The target is a YdhG-like domain-containing protein from Parapedobacter.

Target sequence: MESAKKTSFNNVDEYLASVADAKQRSILERVRTTIKRTVPDAEETISYQMPAYRYHGILLYFAAWKNHWGLYPASNSIKETFRDELAHYKQTKGAIQFPWDDPFPDALLIKLIKKRVEENRTATQVNGAANFKTKK

Starting minibinder: SLEEILADYTLLESATNEEEGYTRYIYKKDDGDGTYYLLVIEYDGKYYLLYSNPDDRNIKDMADDIASDVVNSQ

This is the structural model for those sequences.
């Protein structure tokens, strides 16, 4: 018998409430606030059981893990642009890992969010050219 | 059951990471209001299911990263 614990969340408030450690929950609330302040028009939702943000497409996801919180996606462009600032953190192919006990990366997080906005706006300009209205 | 959950989905792709010991699967389901994705991670005899919002198509770029985080948090 393998009974899954609740892993289905309707919104970010439910996700954050599920994070038992109060320090970790406070860190994630700060991540959330930083995203919303940097991109006020971003849509906040849950996707893949993670807090997710949309702004001209998928902007970012974040999630709590055992030893870190993760930020997704981390494109090759992000890794190149912020190579020096990210050298302290572990990086997978598409994610950046932030240890719970490290100082909160305020300035870096804002830069990462803004880079994602730039990437999405570039992609939207191509897609926007394809969104011509049709006459009836 | 997993079989019942997957009945409405079509398998798009799968990949095995032998170093980390997982297999992940990306499924999709087309609905009148969009395309839904399901990431299934098979690890250590267990399955982890991660459902998307409609039209969250970035999963193809992130599936292995999410799978690795899930597995390494076990």

All structures and effects described here come from computational prediction, not measurement, and may not reflect real binding.

The first variant makes the changes D56M+D69V in the starting binder, the initial reference. Loop residue D56 hydrogen-bonds to target S47 and Y61, while D69, on helix 2, bonds to target H68, Y72 and Q97. Introducing the pair sharply lowers predicted affinity, and no reliable bound arrangement emerges. Neither hydrophobic side chain can replace those bonds, though this variant cannot apportion the loss.

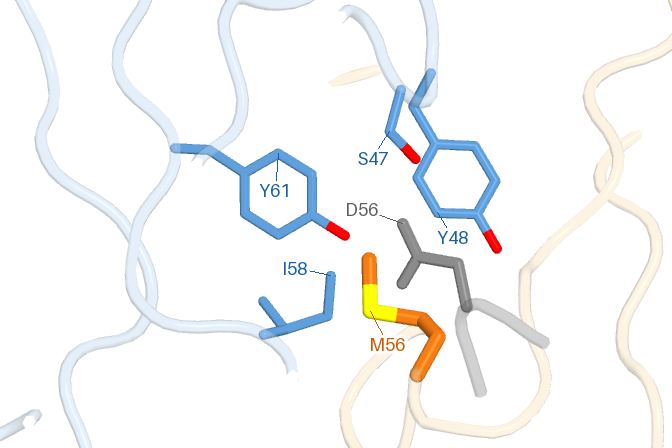
D56M beside target S47, Y48, I58 and Y61, with the old side chain gray, the new one orange and target residues blue. Each close-up shows one of several predicted models, with close polar atoms joined by dashes; some don't hold up in repeat predictions, and the text doesn't count them.

D69V alone replaces the aspartate that rests against target W65 and bonds to H68, Y72 and Q97. When it is introduced into the reference, predicted binding is greatly weakened, and again the binder finds no dependable placement. This change suffices for a large loss, probably because valine leaves a polar patch of the target without a partner.

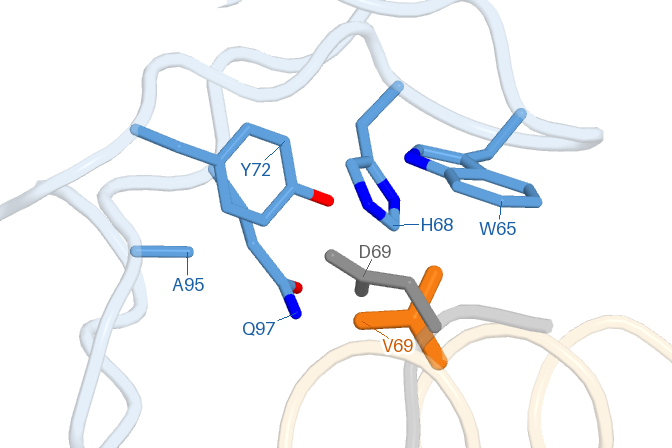
D69V among target W65, H68, Y72 and Q97.

K46Y alters a strand 4 lysine that lies against target E2. Under this change, expected affinity holds steady, and the reference stays. The tyrosine meets target K5 instead, suggesting that these contacts near the target's N-terminus matter little. Binder D69 also loses its bond to target Q97 at no evident cost.

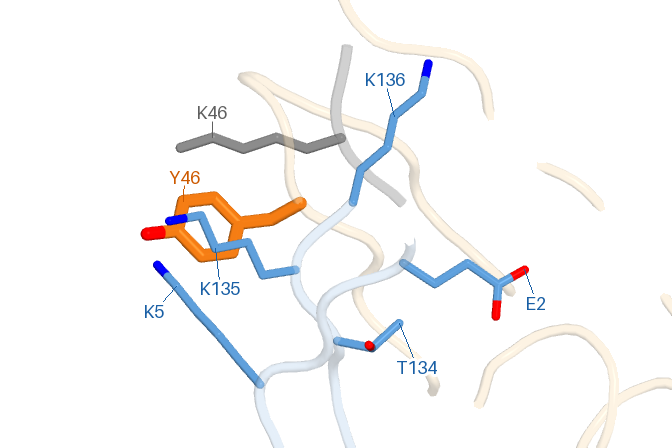
K46Y with target E2, K5 and T134 to K136.

D65H replaces a helix 2 aspartate that hydrogen-bonds to target T92 and the backbone of K93 and G94. It is likely a setback for binding. Histidine still lies against this target loop but bonds only to G94. A compact carboxylate probably matches the loop's hydrogen-bond donors better than a bulkier ring does.

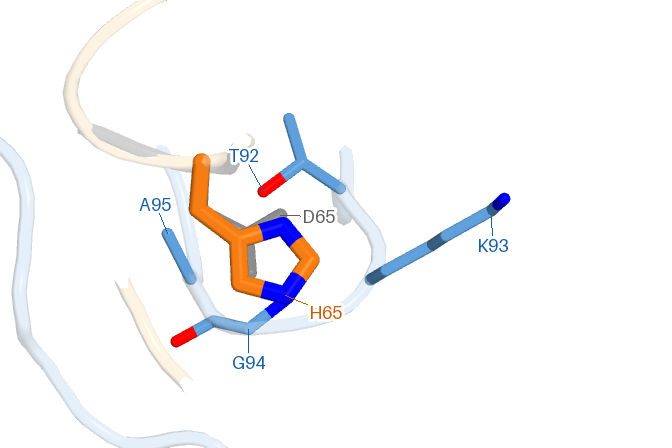
D65H at target T92, K93, G94 and A95.

Y51L+N53G alters strand 4 and the following loop. Binder Y51 pairs backbone to backbone with target Y48, and the N53 side chain bonds to target T45 and the I46 backbone. Introducing both changes raises predicted affinity, and this variant becomes the reference. Leucine keeps the backbone pairing, while glycine retains only a backbone bond to target S47. Elsewhere, binder N58 gains a bond to target Y61, and binder D69 loses its bond to target Q97. Glycine may let the loop settle more comfortably, but neither change is isolated.

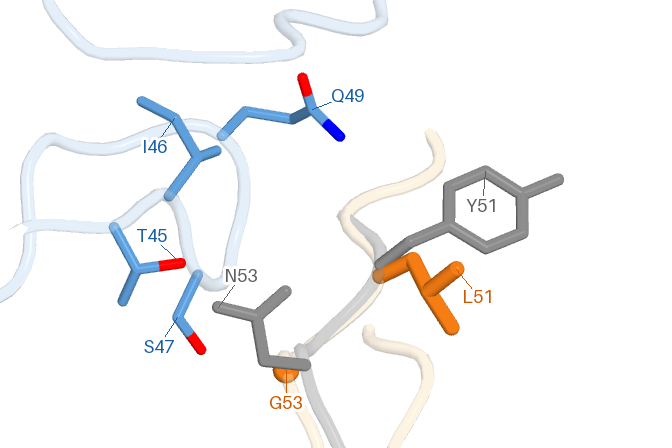
Y51L+N53G near target T45, I46, S47 and Q49.

D56M+M62F replaces the aspartate bonded to target S47 and Y61, along with a helix 2 methionine nestled against target Y48, Y61 and Y72. When the pair enters the reference, modelled binding is weakened. M56 still touches target Y48 and Y61 but makes no hydrogen bonds, F62 trades target Y61 for M50, and binder N58 no longer bonds to target Y61. The lost polar network is a plausible cause, although the rigid ring at 62 may contribute.

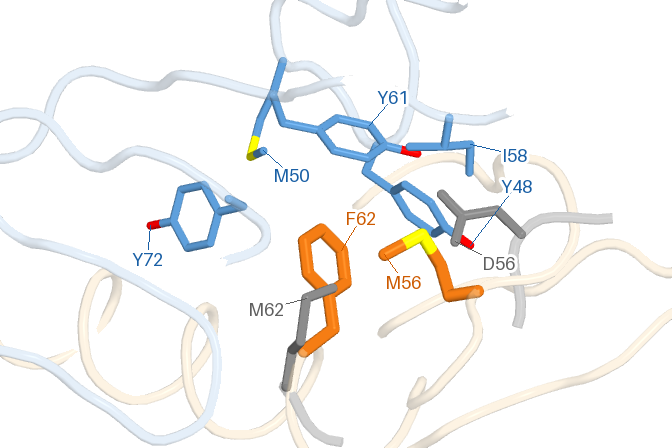
D56M+M62F with target Y48, M50, I58, Y61 and Y72, the old binder overlaid on the new pose.

I26L+L51P combines a strand 2 position that has no lasting target contact with the leucine whose backbone pairs with target Y48. Under these changes, computed affinity is about the same, and neither is retained here. Proline preserves the pairing and touches target Q49. Since proline has no amide hydrogen, the bond presumably uses its carbonyl, which would explain why such different residues maintain it.

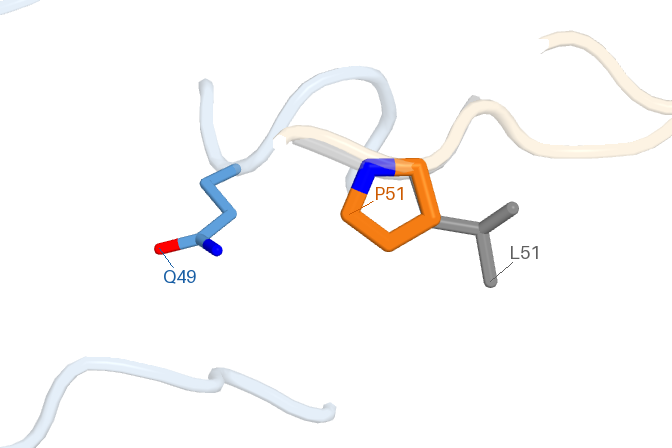
L51P beside target Q49.

L51P+D61F again replaces the leucine paired with target Y48, this time alongside a helix 2 aspartate that only grazes target K93 and G94. The combination is likely an improvement, and it becomes the reference. P51 keeps the backbone bond, F61 spreads over target P73, A74, K93 and G94, and binder D65 regains its hold on target K93. The ring's coverage of these loops is a plausible source of the gain, though it is not separated from the proline here.

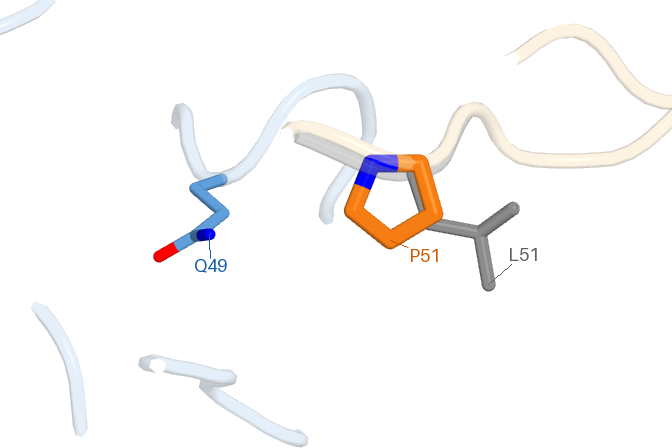
L51P shown with target Q49.

D56Y+D69N replaces the aspartate bonded to target S47 and Y61 and the one now bonded to target W65, H68 and Y72. Introducing them greatly lowers predicted affinity. The binder shifts, with Y56 lying against target T45, S47, R54 and I58, and N69 bonding only to target H68. A new salt bridge from binder D55 to target R54 does not compensate. Tyrosine may be too large for the original site, and asparagine may be an incomplete substitute for a charged acceptor.

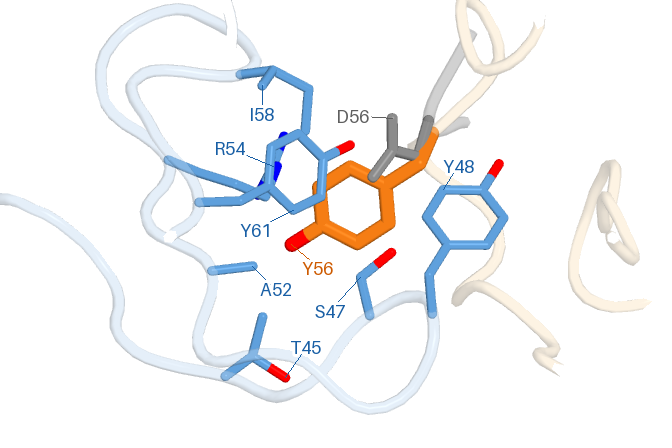
D56Y among target T45, S47, Y48, R54, I58 and Y61.

G53S+M62Y changes the glycine whose backbone bonds to target S47 and the methionine touching target Y48, Y61 and Y72. When both are placed in the reference, binding is expected to weaken. Serine adds a side-chain bond to target S47, but Y62 leaves target Y48 and Y72 to sit against Y61 and P73, and binder N58 loses target Y61. Flexible methionine may fit among these tyrosines better than an aromatic ring, although neither ring is tested alone.

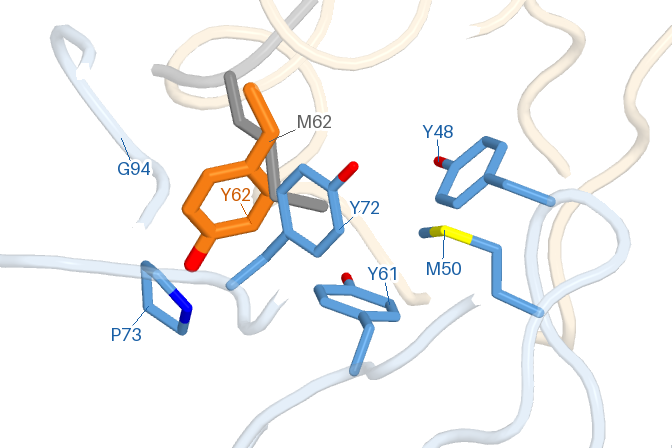
M62Y with target Y48, M50, Y61, Y72 and P73.

F61N replaces the binder ring covering target P73, A74, K93 and G94. Under this change, predicted affinity goes down. Asparagine only brushes target K93 and G94, much as the original aspartate does. This single change shows that the phenylalanine contributes in the model, probably by burying the nonpolar parts of both loops.

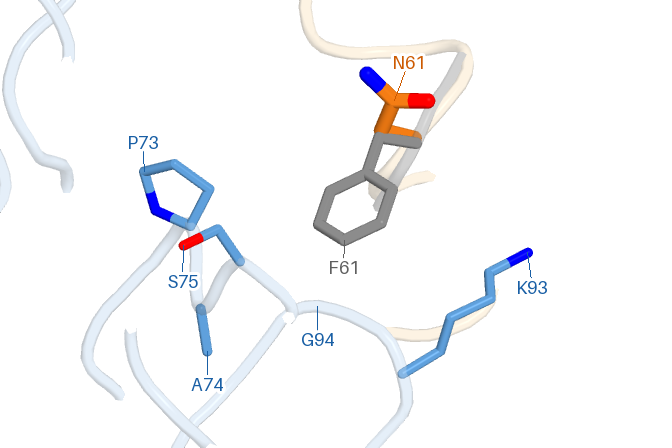
F61N near target P73, A74, K93 and G94.

G45H+G53Q gives side chains to two binder loop glycines, the first just reaching target E2 and the second backbone-bonded to target S47. The pair is likely a wash and is not carried forward. H45 makes no persistent contact, while Q53 bonds to target T45 and the I46 backbone, as the starting asparagine does. Binder M62 exchanges target Y48 for P73. The added bonds may merely repay the cost of ordering and desolvating glutamine.

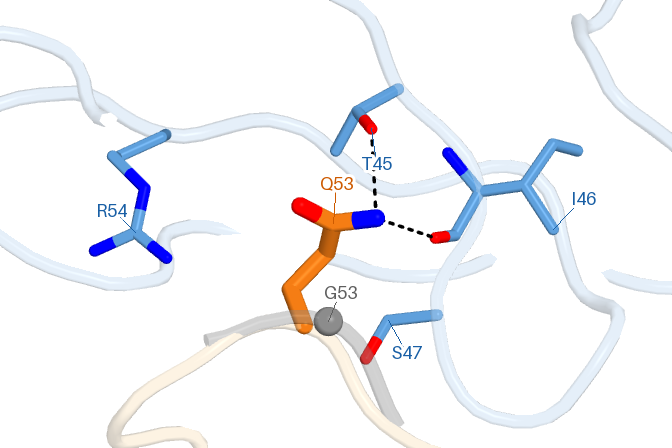
G53Q beside target T45, I46, S47 and R54.

K60F replaces a helix 2 lysine that has no consistent contact with the target. Introducing it raises predicted affinity, making this variant the reference. The phenylalanine only skims target K93, so direct contacts do not explain the gain. An effect on the binder's own helix is possible but unproven.

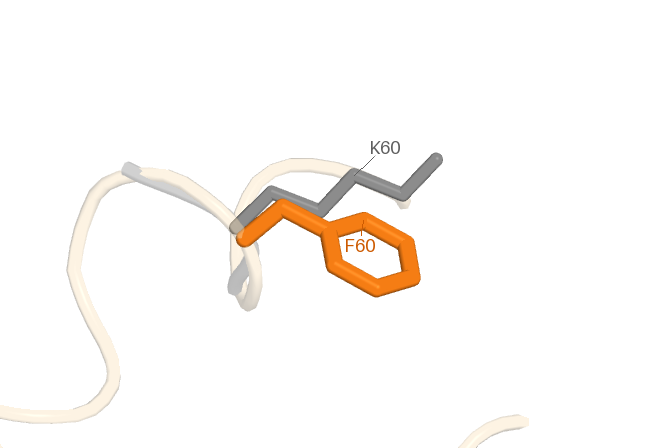
K60F, with no target residue close enough to draw.

N58V+F61L changes the helix 2 asparagine bonded to target Y61 and the binder ring resting on target P73, K93 and G94. When they are introduced into the reference, computed binding is weakened. Valine touches target I58, Y61, P73 and F132 but gives up the hydrogen bond, and leucine does not reach target P73. Either loss could outweigh the added hydrophobic contact.

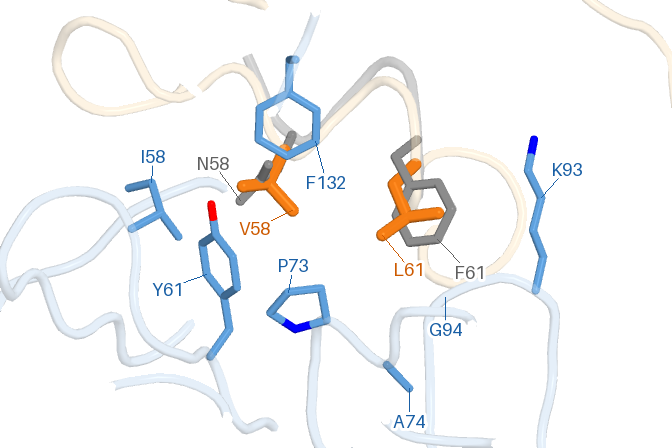
N58V+F61L with target I58, Y61, P73, K93, G94 and F132.

I59F+S73Y enlarges two helix 2 residues: I59, which leans on target Y48, and S73, which bonds to the backbone of target K66. Under these changes, modelled affinity falls steeply. F59 still meets target Y48, and Y73 swaps the hydrogen bond for contact with target W65 and K66. Binder N58 and M62 lose target Y61 and Y48, respectively, suggesting that added bulk disturbs how the helix sits.

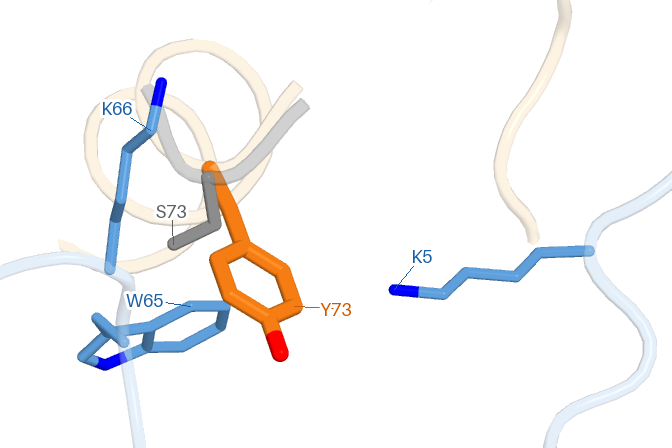
S73Y near target K5, W65 and K66.

I59R+D69W replaces the isoleucine against target Y48 and the aspartate bonded to target H68 and Y72. This is likely a major setback. The complex cannot be modelled with confidence, so there are no new contacts to interpret. A charge at a hydrophobic contact and a large ring at a polar site could each be disruptive.

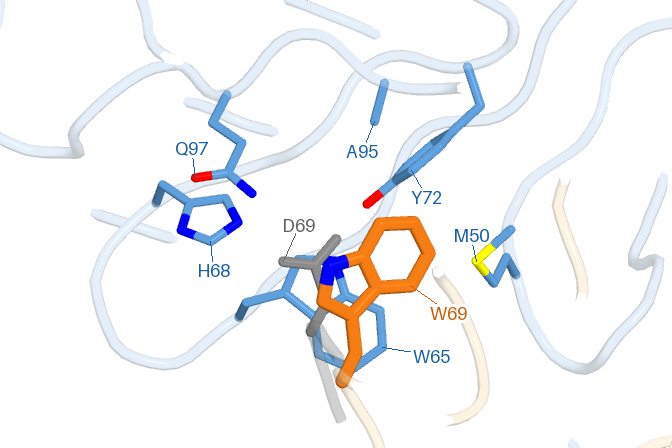
D69W among target M50, W65, H68, Y72 and Q97.

K46Q+D69R changes a lysine now in marginal contact with target S3 and reverses the charge of the residue bonded to target H68 and Y72. Introducing the pair lowers expected affinity, and the reference stands. Q46 meets target K5, while R69 keeps contact with target W65 but forms no hydrogen bonds. Binder D65 leaves target K93 and engages Y72. Loss of the carboxylate at 69 is a plausible reason, consistent with the other replacements there, though K46Q may contribute.

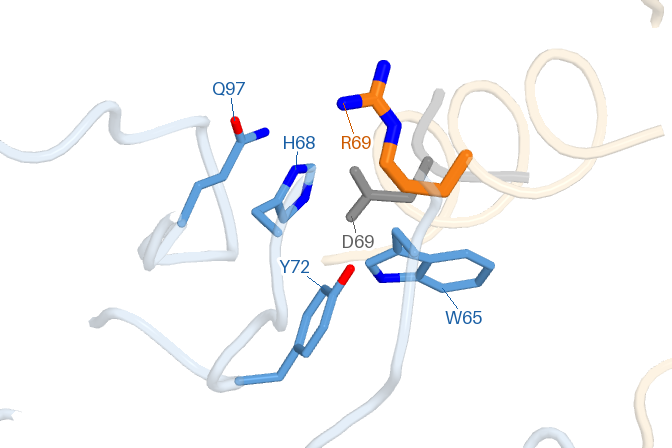
D69R beside target W65, H68, Y72 and Q97.

The best design carries Y51P+N53G+K60F+D61F relative to the start. It is predicted to bind far better, with a confidently modelled interface.

Final sequence: SLEEILADYTLLESATNEEEGYTRYIYKKDDGDGTYYLLVIEYDGKYYLLPSGPDDRNIFFMADDIASDVVNSQ

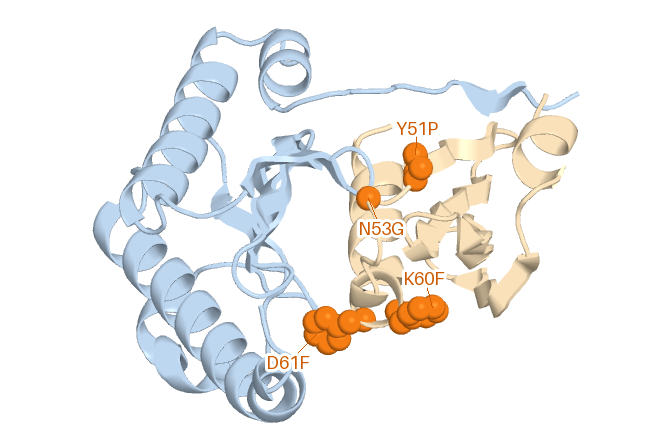
The final complex, with the target pale blue, the binder pale orange and side chains that differ from the start as orange spheres.

The predictions favor a binder that anchors itself with compact acidic side chains and fills the space between them with fitted hydrophobic ones. Binder D69, facing target W65, H68 and Y72, has the strongest support: valine alone causes a large predicted loss, and variants with asparagine, tryptophan or arginine all fare worse. Binder D65 suits the target's T92 to G94 loop better than histidine does. Binder D56 and N58 supply hydrogen bonds around target S47 and Y61 and appear worth keeping, though that evidence comes from paired changes.

For nonpolar contact, the models favor phenylalanine at binder position 61, spanning target P73, K93 and G94, and at 60 for reasons that remain unclear. Binder I59 and M62 fit against the target's tyrosines, and every variant with an aromatic at either position, or arginine at 59, does worse, always alongside another change. Binder positions 51 and 53 hold target Y48 and S47 through the backbone and accept varied side chains, with proline and glycine in the best design. The main thing to avoid is trading the anchoring hydrogen bonds for extra bulk or hydrophobic contact.